# Nanobody design against a lactococcin 972 family bacteriocin

The starting design is a nanobody (VHH) of 118 residues for which the modelling finds no reliable placement on the target, a lactococcin 972 family bacteriocin. All structures here are computed, and each effect comes from comparing predicted interfaces, with nothing measured.

Target sequence, which may be one domain of the protein: MKIKTLVAAAVVGVAALMPSASQAATAATGGFYWSPDGGAQSASLNDPRSGHCYTLRGTHPPFYAMNATDRTARYYSSAGCSGYRGSVAPGMSGNVTRYVKFG

Starting nanobody: QVQLVEYGGGSVQAGGYLRLSCVASGSISSFKFLGWYRQAPGKERELVASITSRGATVYADSVKGRFTISRDNAKNTVYLQMNSLKPEDTAVYYCAAGNNNPFSFDYWGQGTQVTVSS

Predicted structure:
């Protein structure tokens, strides 16, 4: 009858490519904090830009981090934020790698 | 110099609830970070919950959904509402405050014991 396969659903992946407006217009609100040397010292990113790959300062990754921003912090194995490893949701803490992107 | 005093610790059965209070001798509105830590016997002190001066909250994964941190600046008080308590929550709970380091606060209370029996 009609050839309405779910092949069109695969094309809808375009929605995943539409984040450019949010990246250009927004930054996360709040602070992202981590322990750069595994001790009592802390470092921070305030109101970090969405979509920008941050390289966290520190001598002993993985870093214990607190995500007090309104955006998910995603962390990666490689510079430039490739090799997705995991995330820290808004209002959560956890160990992150050196390379972190928000949003 | 700010002094912090915890109230509300005690013994309760699993599934129960407690509310801890931390009263400061000075204004808590001037601190960027306020929080609760806990230390169980033989373990390191760990973050339970933190609240910033702007009201953003952070929780340890083990307590999210069960514990709620809040503040009342007019009363110079920080609260920890602890619901659905488990034996694993047994610890000395410490109130803490600071401006620069959410991992090592500048001011600490003496602690209050919370014991959850099964």
């Amino acid at each position: 009858m009609k050839i309405k396969t779910l092949v069109a659903a695969a094309v809808v992946g375009v929605a995943a490519l539409m984040p450019s407006a949010s990246q250009a217009a927004t930054a996360a609100t709040g602070g992202f904090y981590w322990s750069p040397d595994g001790g009592a010292q802390s470092a921070s990113l305030n109101d970090p830009r969405s979509g920008h790959c941050y390289t966290l300062r520190g001598t002993h990754p993985p870093f214990y981090a607190m995500n007090a921003t309104d955006r998910t912090a995603r962390y990666y194995s490689s510079a430039g934020c490739s090799g997705y490893r995991g995330s820290v949701a808004p209002g959560m803490s956890g160990n992150v790698t050196r390379y972190v992107k928000f949003g | 110099q700010v002094q912090l005093v915890e109230y509300g610790g005690g013994s309760v059965q699993a599934g129960g609830y407690l509310r801890l209070s931390c009263v400061a001798s000075g204004s808590i509105s001037s601190f960027k970070f306020l929080g609760w830590y806990r230390q169980a016997p033989g373990k390191e002190r760990e973050l339970v919950a933190s609240i910033t001066s702007r009201g953003a909250t952070v929780y340890a994964d083990s307590v999210k959904g069960r514990f709620t941190i809040s503040r009342d600046n007019a009363k110079n008080t920080v609260y920890l509402q602890m619901n659905s308590l488990k034996p694993e929550d047994t610890a000395v709970y410490y109130c803490a405050a600071g401006n620069n380091n959410p991992f090592s606060f500048d001011y600490w209370g003496q602690g209050t014991q919370v014991t959850v029996s099964s």

Residues are numbered sequentially along each chain, without an antibody numbering scheme. Mutations are always in the binder, and each design is built on and compared with the best design so far.

## Design 1: F33Y + P102N

F33Y + P102N is predicted to be deleterious. The first mutation adds a hydroxyl to an aromatic ring in CDR1, and the second replaces a rigid CDR3 proline with a more flexible, polar residue. Neither version of the binder docks convincingly, so no contacts explain the loss.

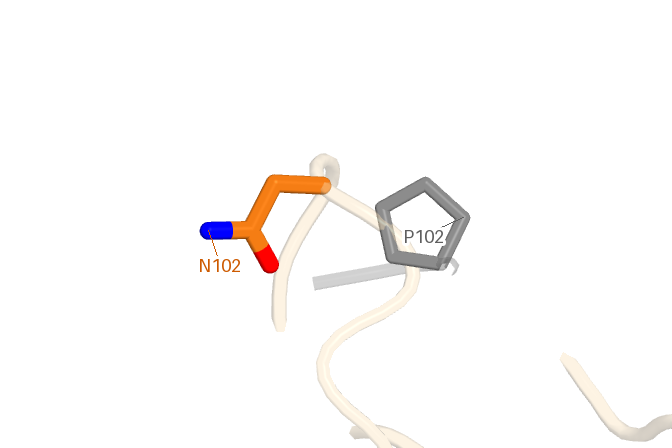
P102N, with the old binder laid onto the new pose, the old side chain gray and the new one orange; target residues, blue in the close-ups, are too distant to appear here. In every panel, a dashed line is a polar contact in that particular model; a bond that most other predictions lack is treated as absent in the text.

## Design 2: N101M + F103L

N101M + F103L, both in CDR3, gives a predicted loss. The loop trades an amide and an aromatic ring for two aliphatic side chains. Its position on the target remains uncertain, and the two effects cannot be separated.

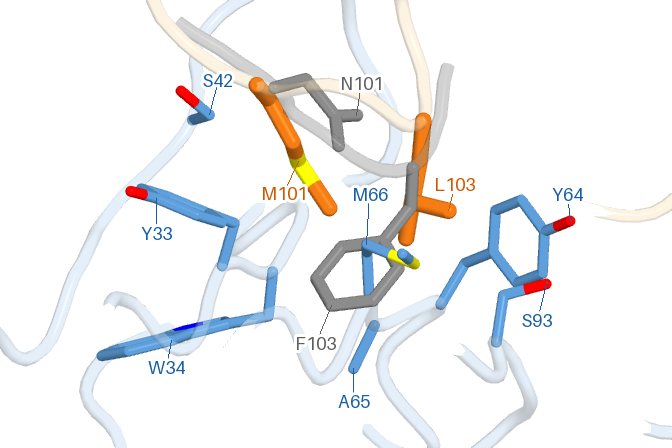
N101M + F103L near target Tyr33, Trp34, Ser42 and Tyr64, with the old binder laid onto the new pose.

## Design 3: N100H + F103L

Pairing N100H with F103L is also predicted to be deleterious, again without a dependable pose. This CDR3 pair shares the loss of binder Phe103 with Design 2, which casts suspicion on leucine there, although His100 could contribute too.

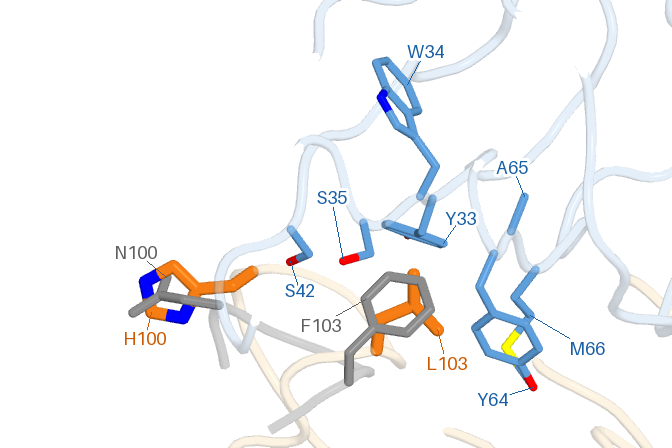
N100H + F103L with target Tyr33, Trp34, Ser35, Ser42 and Tyr64.

## Design 4: S104N

S104N is predicted to be neutral. The larger polar side chain in CDR3 rests against target Ala40, in a loop, whereas the serine had no assignable partner. That contact brings no clear advantage, and the starting sequence remains the best design so far.

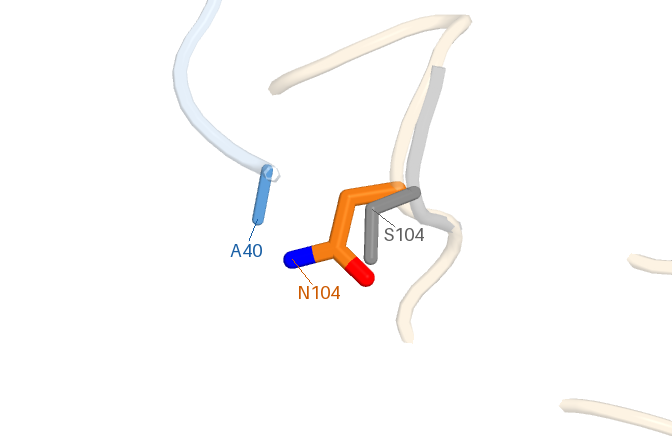
S104N beside target Ala40.

## Design 5: V58Q

V58Q brings a predicted loss. It replaces a small hydrophobic side chain in CDR2 with a longer, polar one. The binder still has no settled position, so the cause cannot be read from contacts.

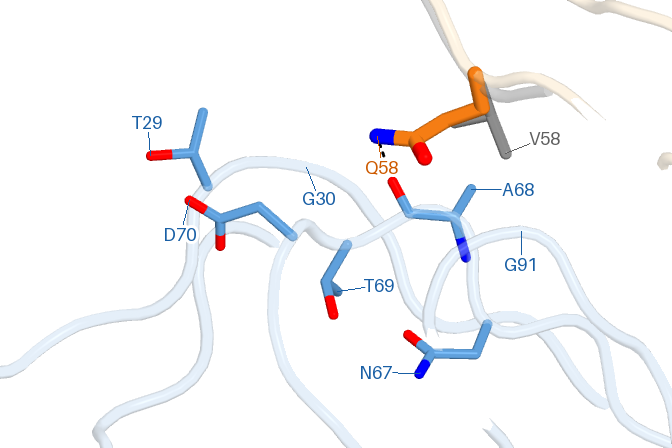
V58Q near target Asn67, Ala68, Thr69 and Gly91, with the old binder laid onto the new pose.

## Design 6: V58L

V58L produces a large predicted gain. The binder now takes up a well-defined pose, with Leu58 in CDR2 lying against the target strand residues Tyr64, Met66 and Ser93. Leucine reaches one carbon further than valine and, unlike glutamine, is nonpolar, which probably suits the aromatic ring and methionine side chain of this patch. This becomes the best design so far.

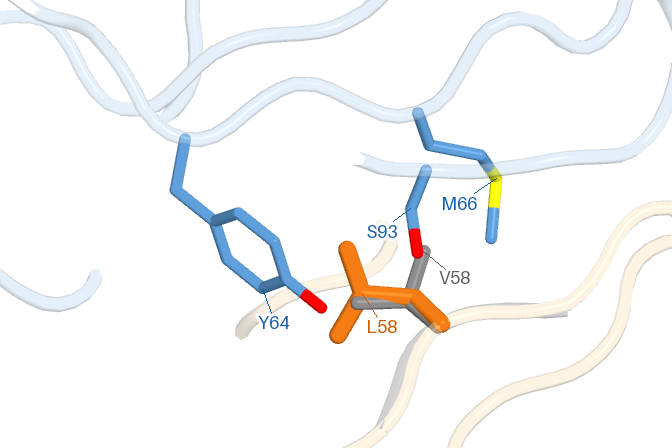
V58L with target Tyr64, Met66 and Ser93, with the old binder laid onto the new pose.

## Design 7: F33I

F33I is predicted to be strongly deleterious. Binder Phe33 in CDR1 sits against target Tyr33, and with isoleucine the whole pose becomes uncertain. Hydrophobicity alone seems insufficient, perhaps because a branched chain cannot offer the tyrosine the flat surface of a ring.

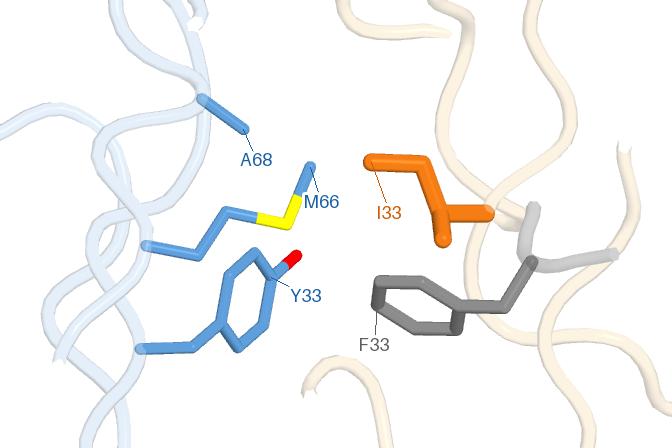
F33I with target Tyr33, Met66 and Ala68.

## Design 8: F33V

With F33V, the predicted loss is again large. Valine is shorter still than isoleucine, and the defined pose disappears along with the ring that met target Tyr33. Both results suggest that this position needs the size or shape of phenylalanine.

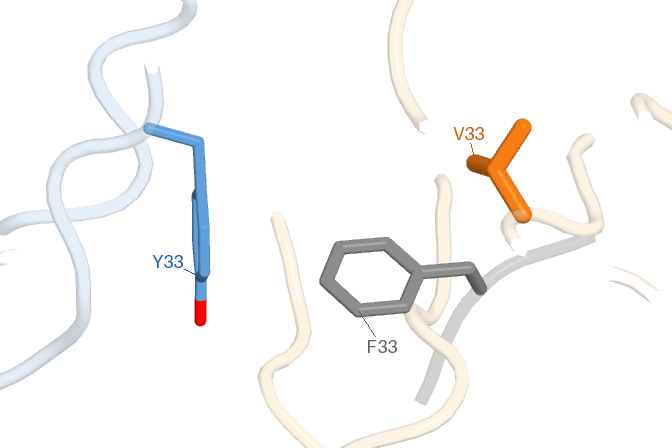
F33V beside target Tyr33.

## Design 9: A56F + N100R

A56F + N100R causes a large predicted loss, and the binder no longer docks reliably. Binder Ala56 in CDR2 had nestled against target Met66, Ala68 and Gly91, while Asn100 in CDR3 only grazed target Ser42. A phenyl ring may not fit where the methyl group sat, but the new arginine could share the blame.

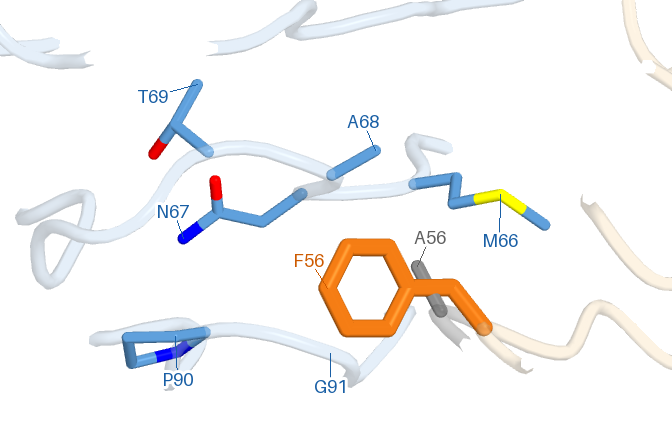
A56F near target Met66, Asn67, Ala68, Pro90 and Gly91.

## Design 10: G55S + Y59S

G55S + Y59S, both in CDR2, is predicted to be deleterious. Binder Gly55 brushed target Gly91, whereas Ser55 has no consistent partner. Ser59 keeps the backbone hydrogen bond to target Tyr64 and adds one to Ser93, and binder Ser104 gains contact with target Ala40. However, the backbone of binder Thr57 loses its own bond to Ser93. CDR2 may have shifted unfavorably, though either mutation could be responsible.

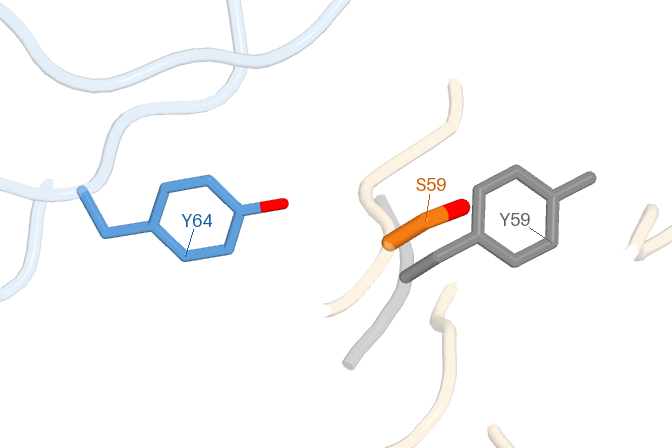
Y59S beside target Tyr64.

## Design 11: R54G + Y59L

R54G + Y59L yields a predicted gain. In CDR2, Arg54 made only glancing contact with target Thr29, and glycine makes no lasting contact at all. Leu59 preserves the hydrogen bond to target Tyr64, as a backbone interaction allows. Elsewhere, binder Phe103 comes to rest on target Tyr33. A more flexible CDR2 might let the binder settle better, but neither mutation is tested alone. Both are carried forward in the best design so far.

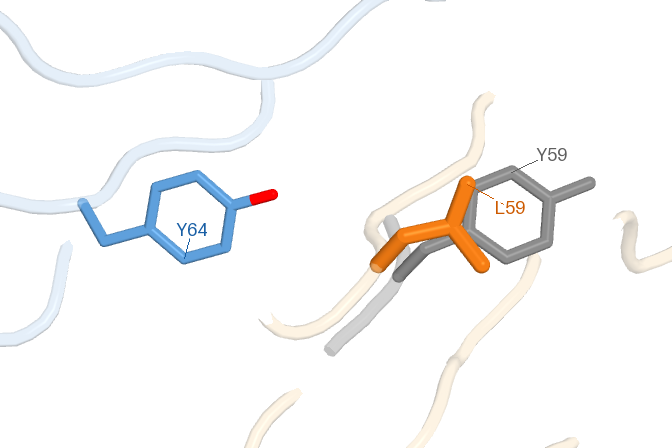
Y59L beside target Tyr64.

## Design 12: L58W

L58W is predicted to be highly deleterious. The fit of binder Leu58 against target Tyr64, Met66 and Ser93 gives way to an uncertain pose. With valine apparently too short and tryptophan probably too bulky, the patch seems to select for size as well as nonpolar character.

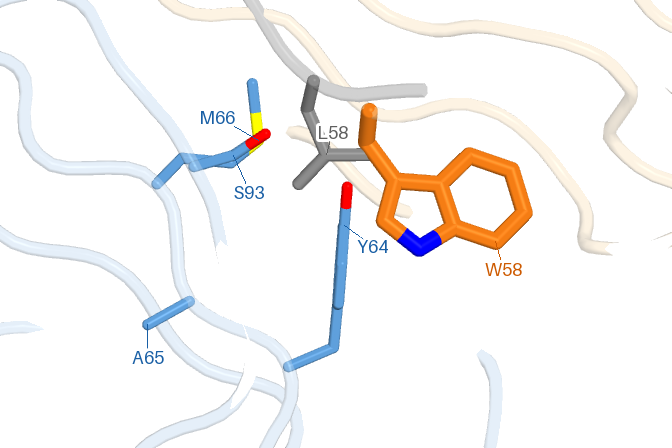
L58W with target Tyr64, Ala65, Met66 and Ser93.

## Design 13: F33Y

F33Y on its own gives a large predicted loss. The binder keeps an aromatic ring at the position facing target Tyr33, yet loses its defined placement. The added hydroxyl may clash, or be buried without a hydrogen-bond partner. Aromaticity alone is evidently not enough either.

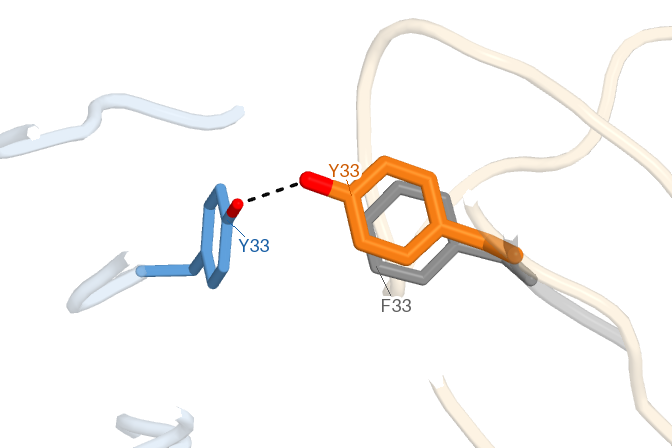
Binder F33Y beside target Tyr33.

## Design 14: T52S + L59Y

T52S + L59Y is predicted to be beneficial. In CDR2, Thr52 pressed against target Met66, while the smaller serine only skims Met66 and Ala68. The restored Tyr59 keeps the backbone bond to target Tyr64, and binder Phe103 gives up its contact with target Tyr33. These lighter contacts do not readily explain the gain, though removing a methyl group could ease crowding at Met66. The pair is kept, making this the best design so far.

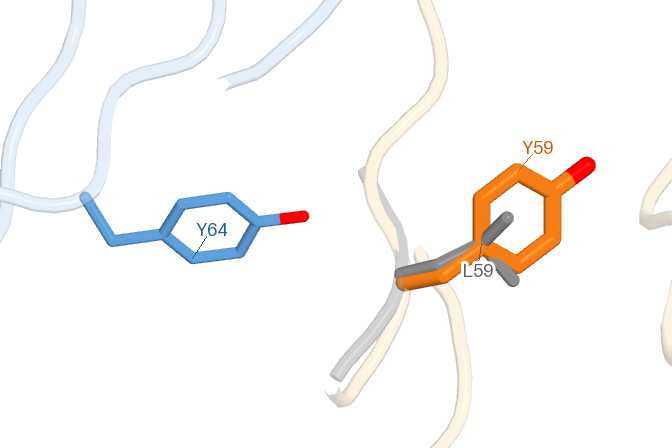
L59Y beside target Tyr64.

## Design 15: A56R + N101S

A large predicted loss follows A56R + N101S, which leaves no trustworthy pose. Arginine puts a long, charged chain where binder Ala56 fitted against target Met66, Ala68 and Gly91. In CDR3, Asn101 had lain against target Ser42 and hydrogen-bonded both to it and to the Ala40 backbone, a span that serine may be too short to bridge. Either change could account for the result.

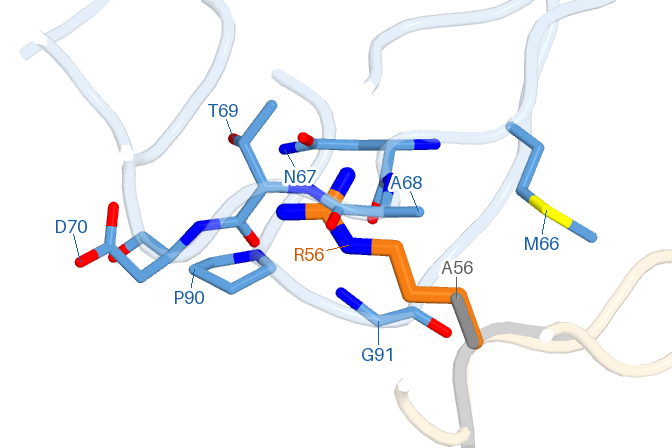
A56R near target Met66, Ala68, Asp70 and Gly91, with the variant laid onto the earlier design's pose.

## Design 16: T57V + L58E

T57V + L58E is predicted to be severely deleterious, and the docking becomes unreliable. The backbone of binder Thr57 had hydrogen-bonded to the backbone of target Gly91 and to Ser93, bonds that valine could in principle retain. Glutamate is the likelier cause, since it brings a charge to the largely nonpolar patch of target Tyr64, Met66 and Ser93, but it is not tested separately.

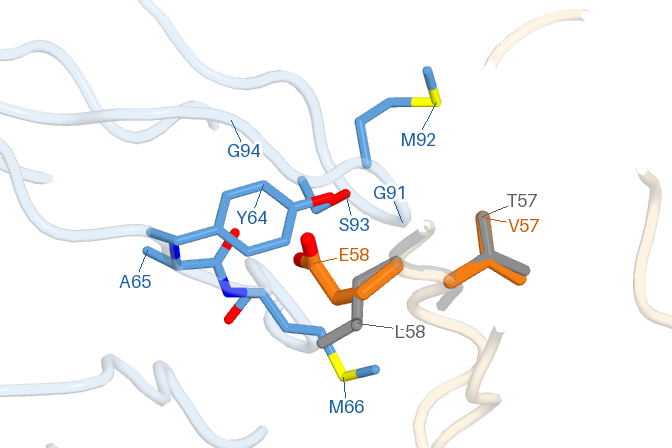
T57V + L58E near target Tyr64, Met66, Gly91 and Ser93, with the variant laid onto the earlier design's pose.

## Design 17: K32N + S52T

K32N + S52T results in a predicted loss. Binder residue 32 in CDR1 stays at the fringe of target Tyr33 as either lysine or asparagine, while Thr52 regains its closer contact with target Met66. Together with Design 14, this hints that serine suits position 52 better, although both comparisons include a second mutation.

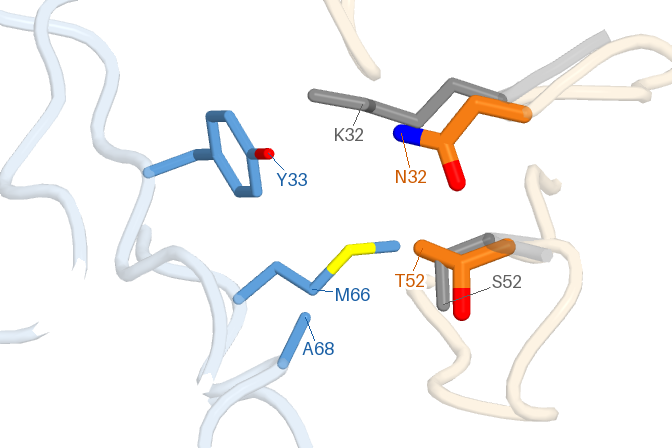
K32N + S52T with target Tyr33, Met66 and Ala68.

## Design 18: F33L + F103L

F33L + F103L is predicted to be strongly deleterious, and the binder loses its defined pose. Two rings go at once: binder Phe33 against target Tyr33, and binder Phe103 against target Trp34, Ser35, Ala40, Ser42 and Tyr64. Leucine probably covers these partly aromatic surfaces less well, though the share of each mutation is unknown.

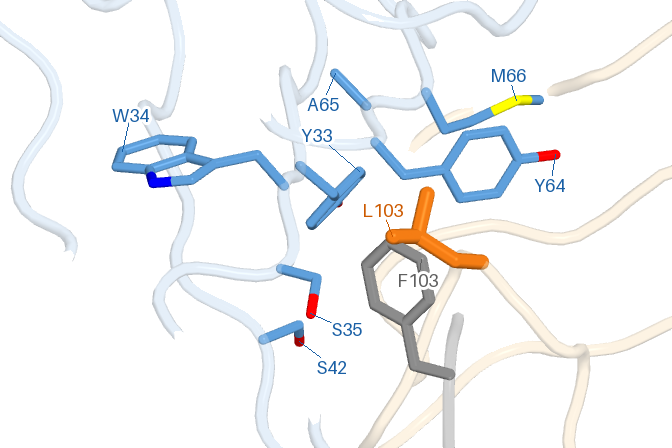
F103L with target Tyr33, Trp34, Ser35, Ser42 and Tyr64.

## The best design and what the target favors

Design 14 is the best overall, with a confidently modelled interface and a large predicted gain over the start. It carries T52S + R54G + V58L, with position 59 back to its original tyrosine.

Final sequence: QVQLVEYGGGSVQAGGYLRLSCVASGSISSFKFLGWYRQAPGKERELVASISSGGATLYADSVKGRFTISRDNAKNTVYLQMNSLKPEDTAVYYCAAGNNNPFSFDYWGQGTQVTVSS

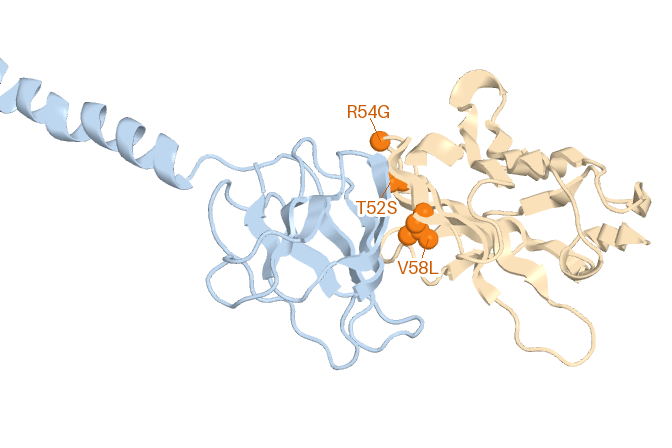
The final complex, with the target pale blue, the binder pale orange and the side chains that differ from the start as orange spheres.

The predictions favor a binder that covers the target's strand surface around Tyr33, Trp34, Tyr64, Met66 and Ser93 and reaches the loop at Ala40 and Ser42. The firmest preferences come from single mutations. Binder position 58 favors leucine, a medium-sized nonpolar side chain, against target Tyr64, Met66 and Ser93. Binder position 33 favors phenylalanine against target Tyr33.

Around Leu58, CDR2 is held by backbone hydrogen bonds from Thr57 to target Gly91 and Ser93, and from residue 59 to target Tyr64. The latter survives with tyrosine, leucine or serine. Paired mutations suggest, less firmly, that small side chains suit binder positions 52 and 56 beside target Met66 and Ala68, and that Arg54 is dispensable.

In CDR3, the modelled interface uses Asn101 for hydrogen bonds to target Ala40 and Ser42, Pro102 for packing against target Tyr33 and Met66, and Phe103 for broad contact that includes target Trp34 and Tyr64. Every design replacing one of these three fares worse, though always with a second mutation present. Binder Ser104 also meets target Ala40, and asparagine there is predicted to be neutral in the starting design.

The predictions argue against polar, charged or oversized side chains at binder position 58, against aliphatic residues or tyrosine at 33 and, more tentatively, against bulk at 56 and leucine at 103.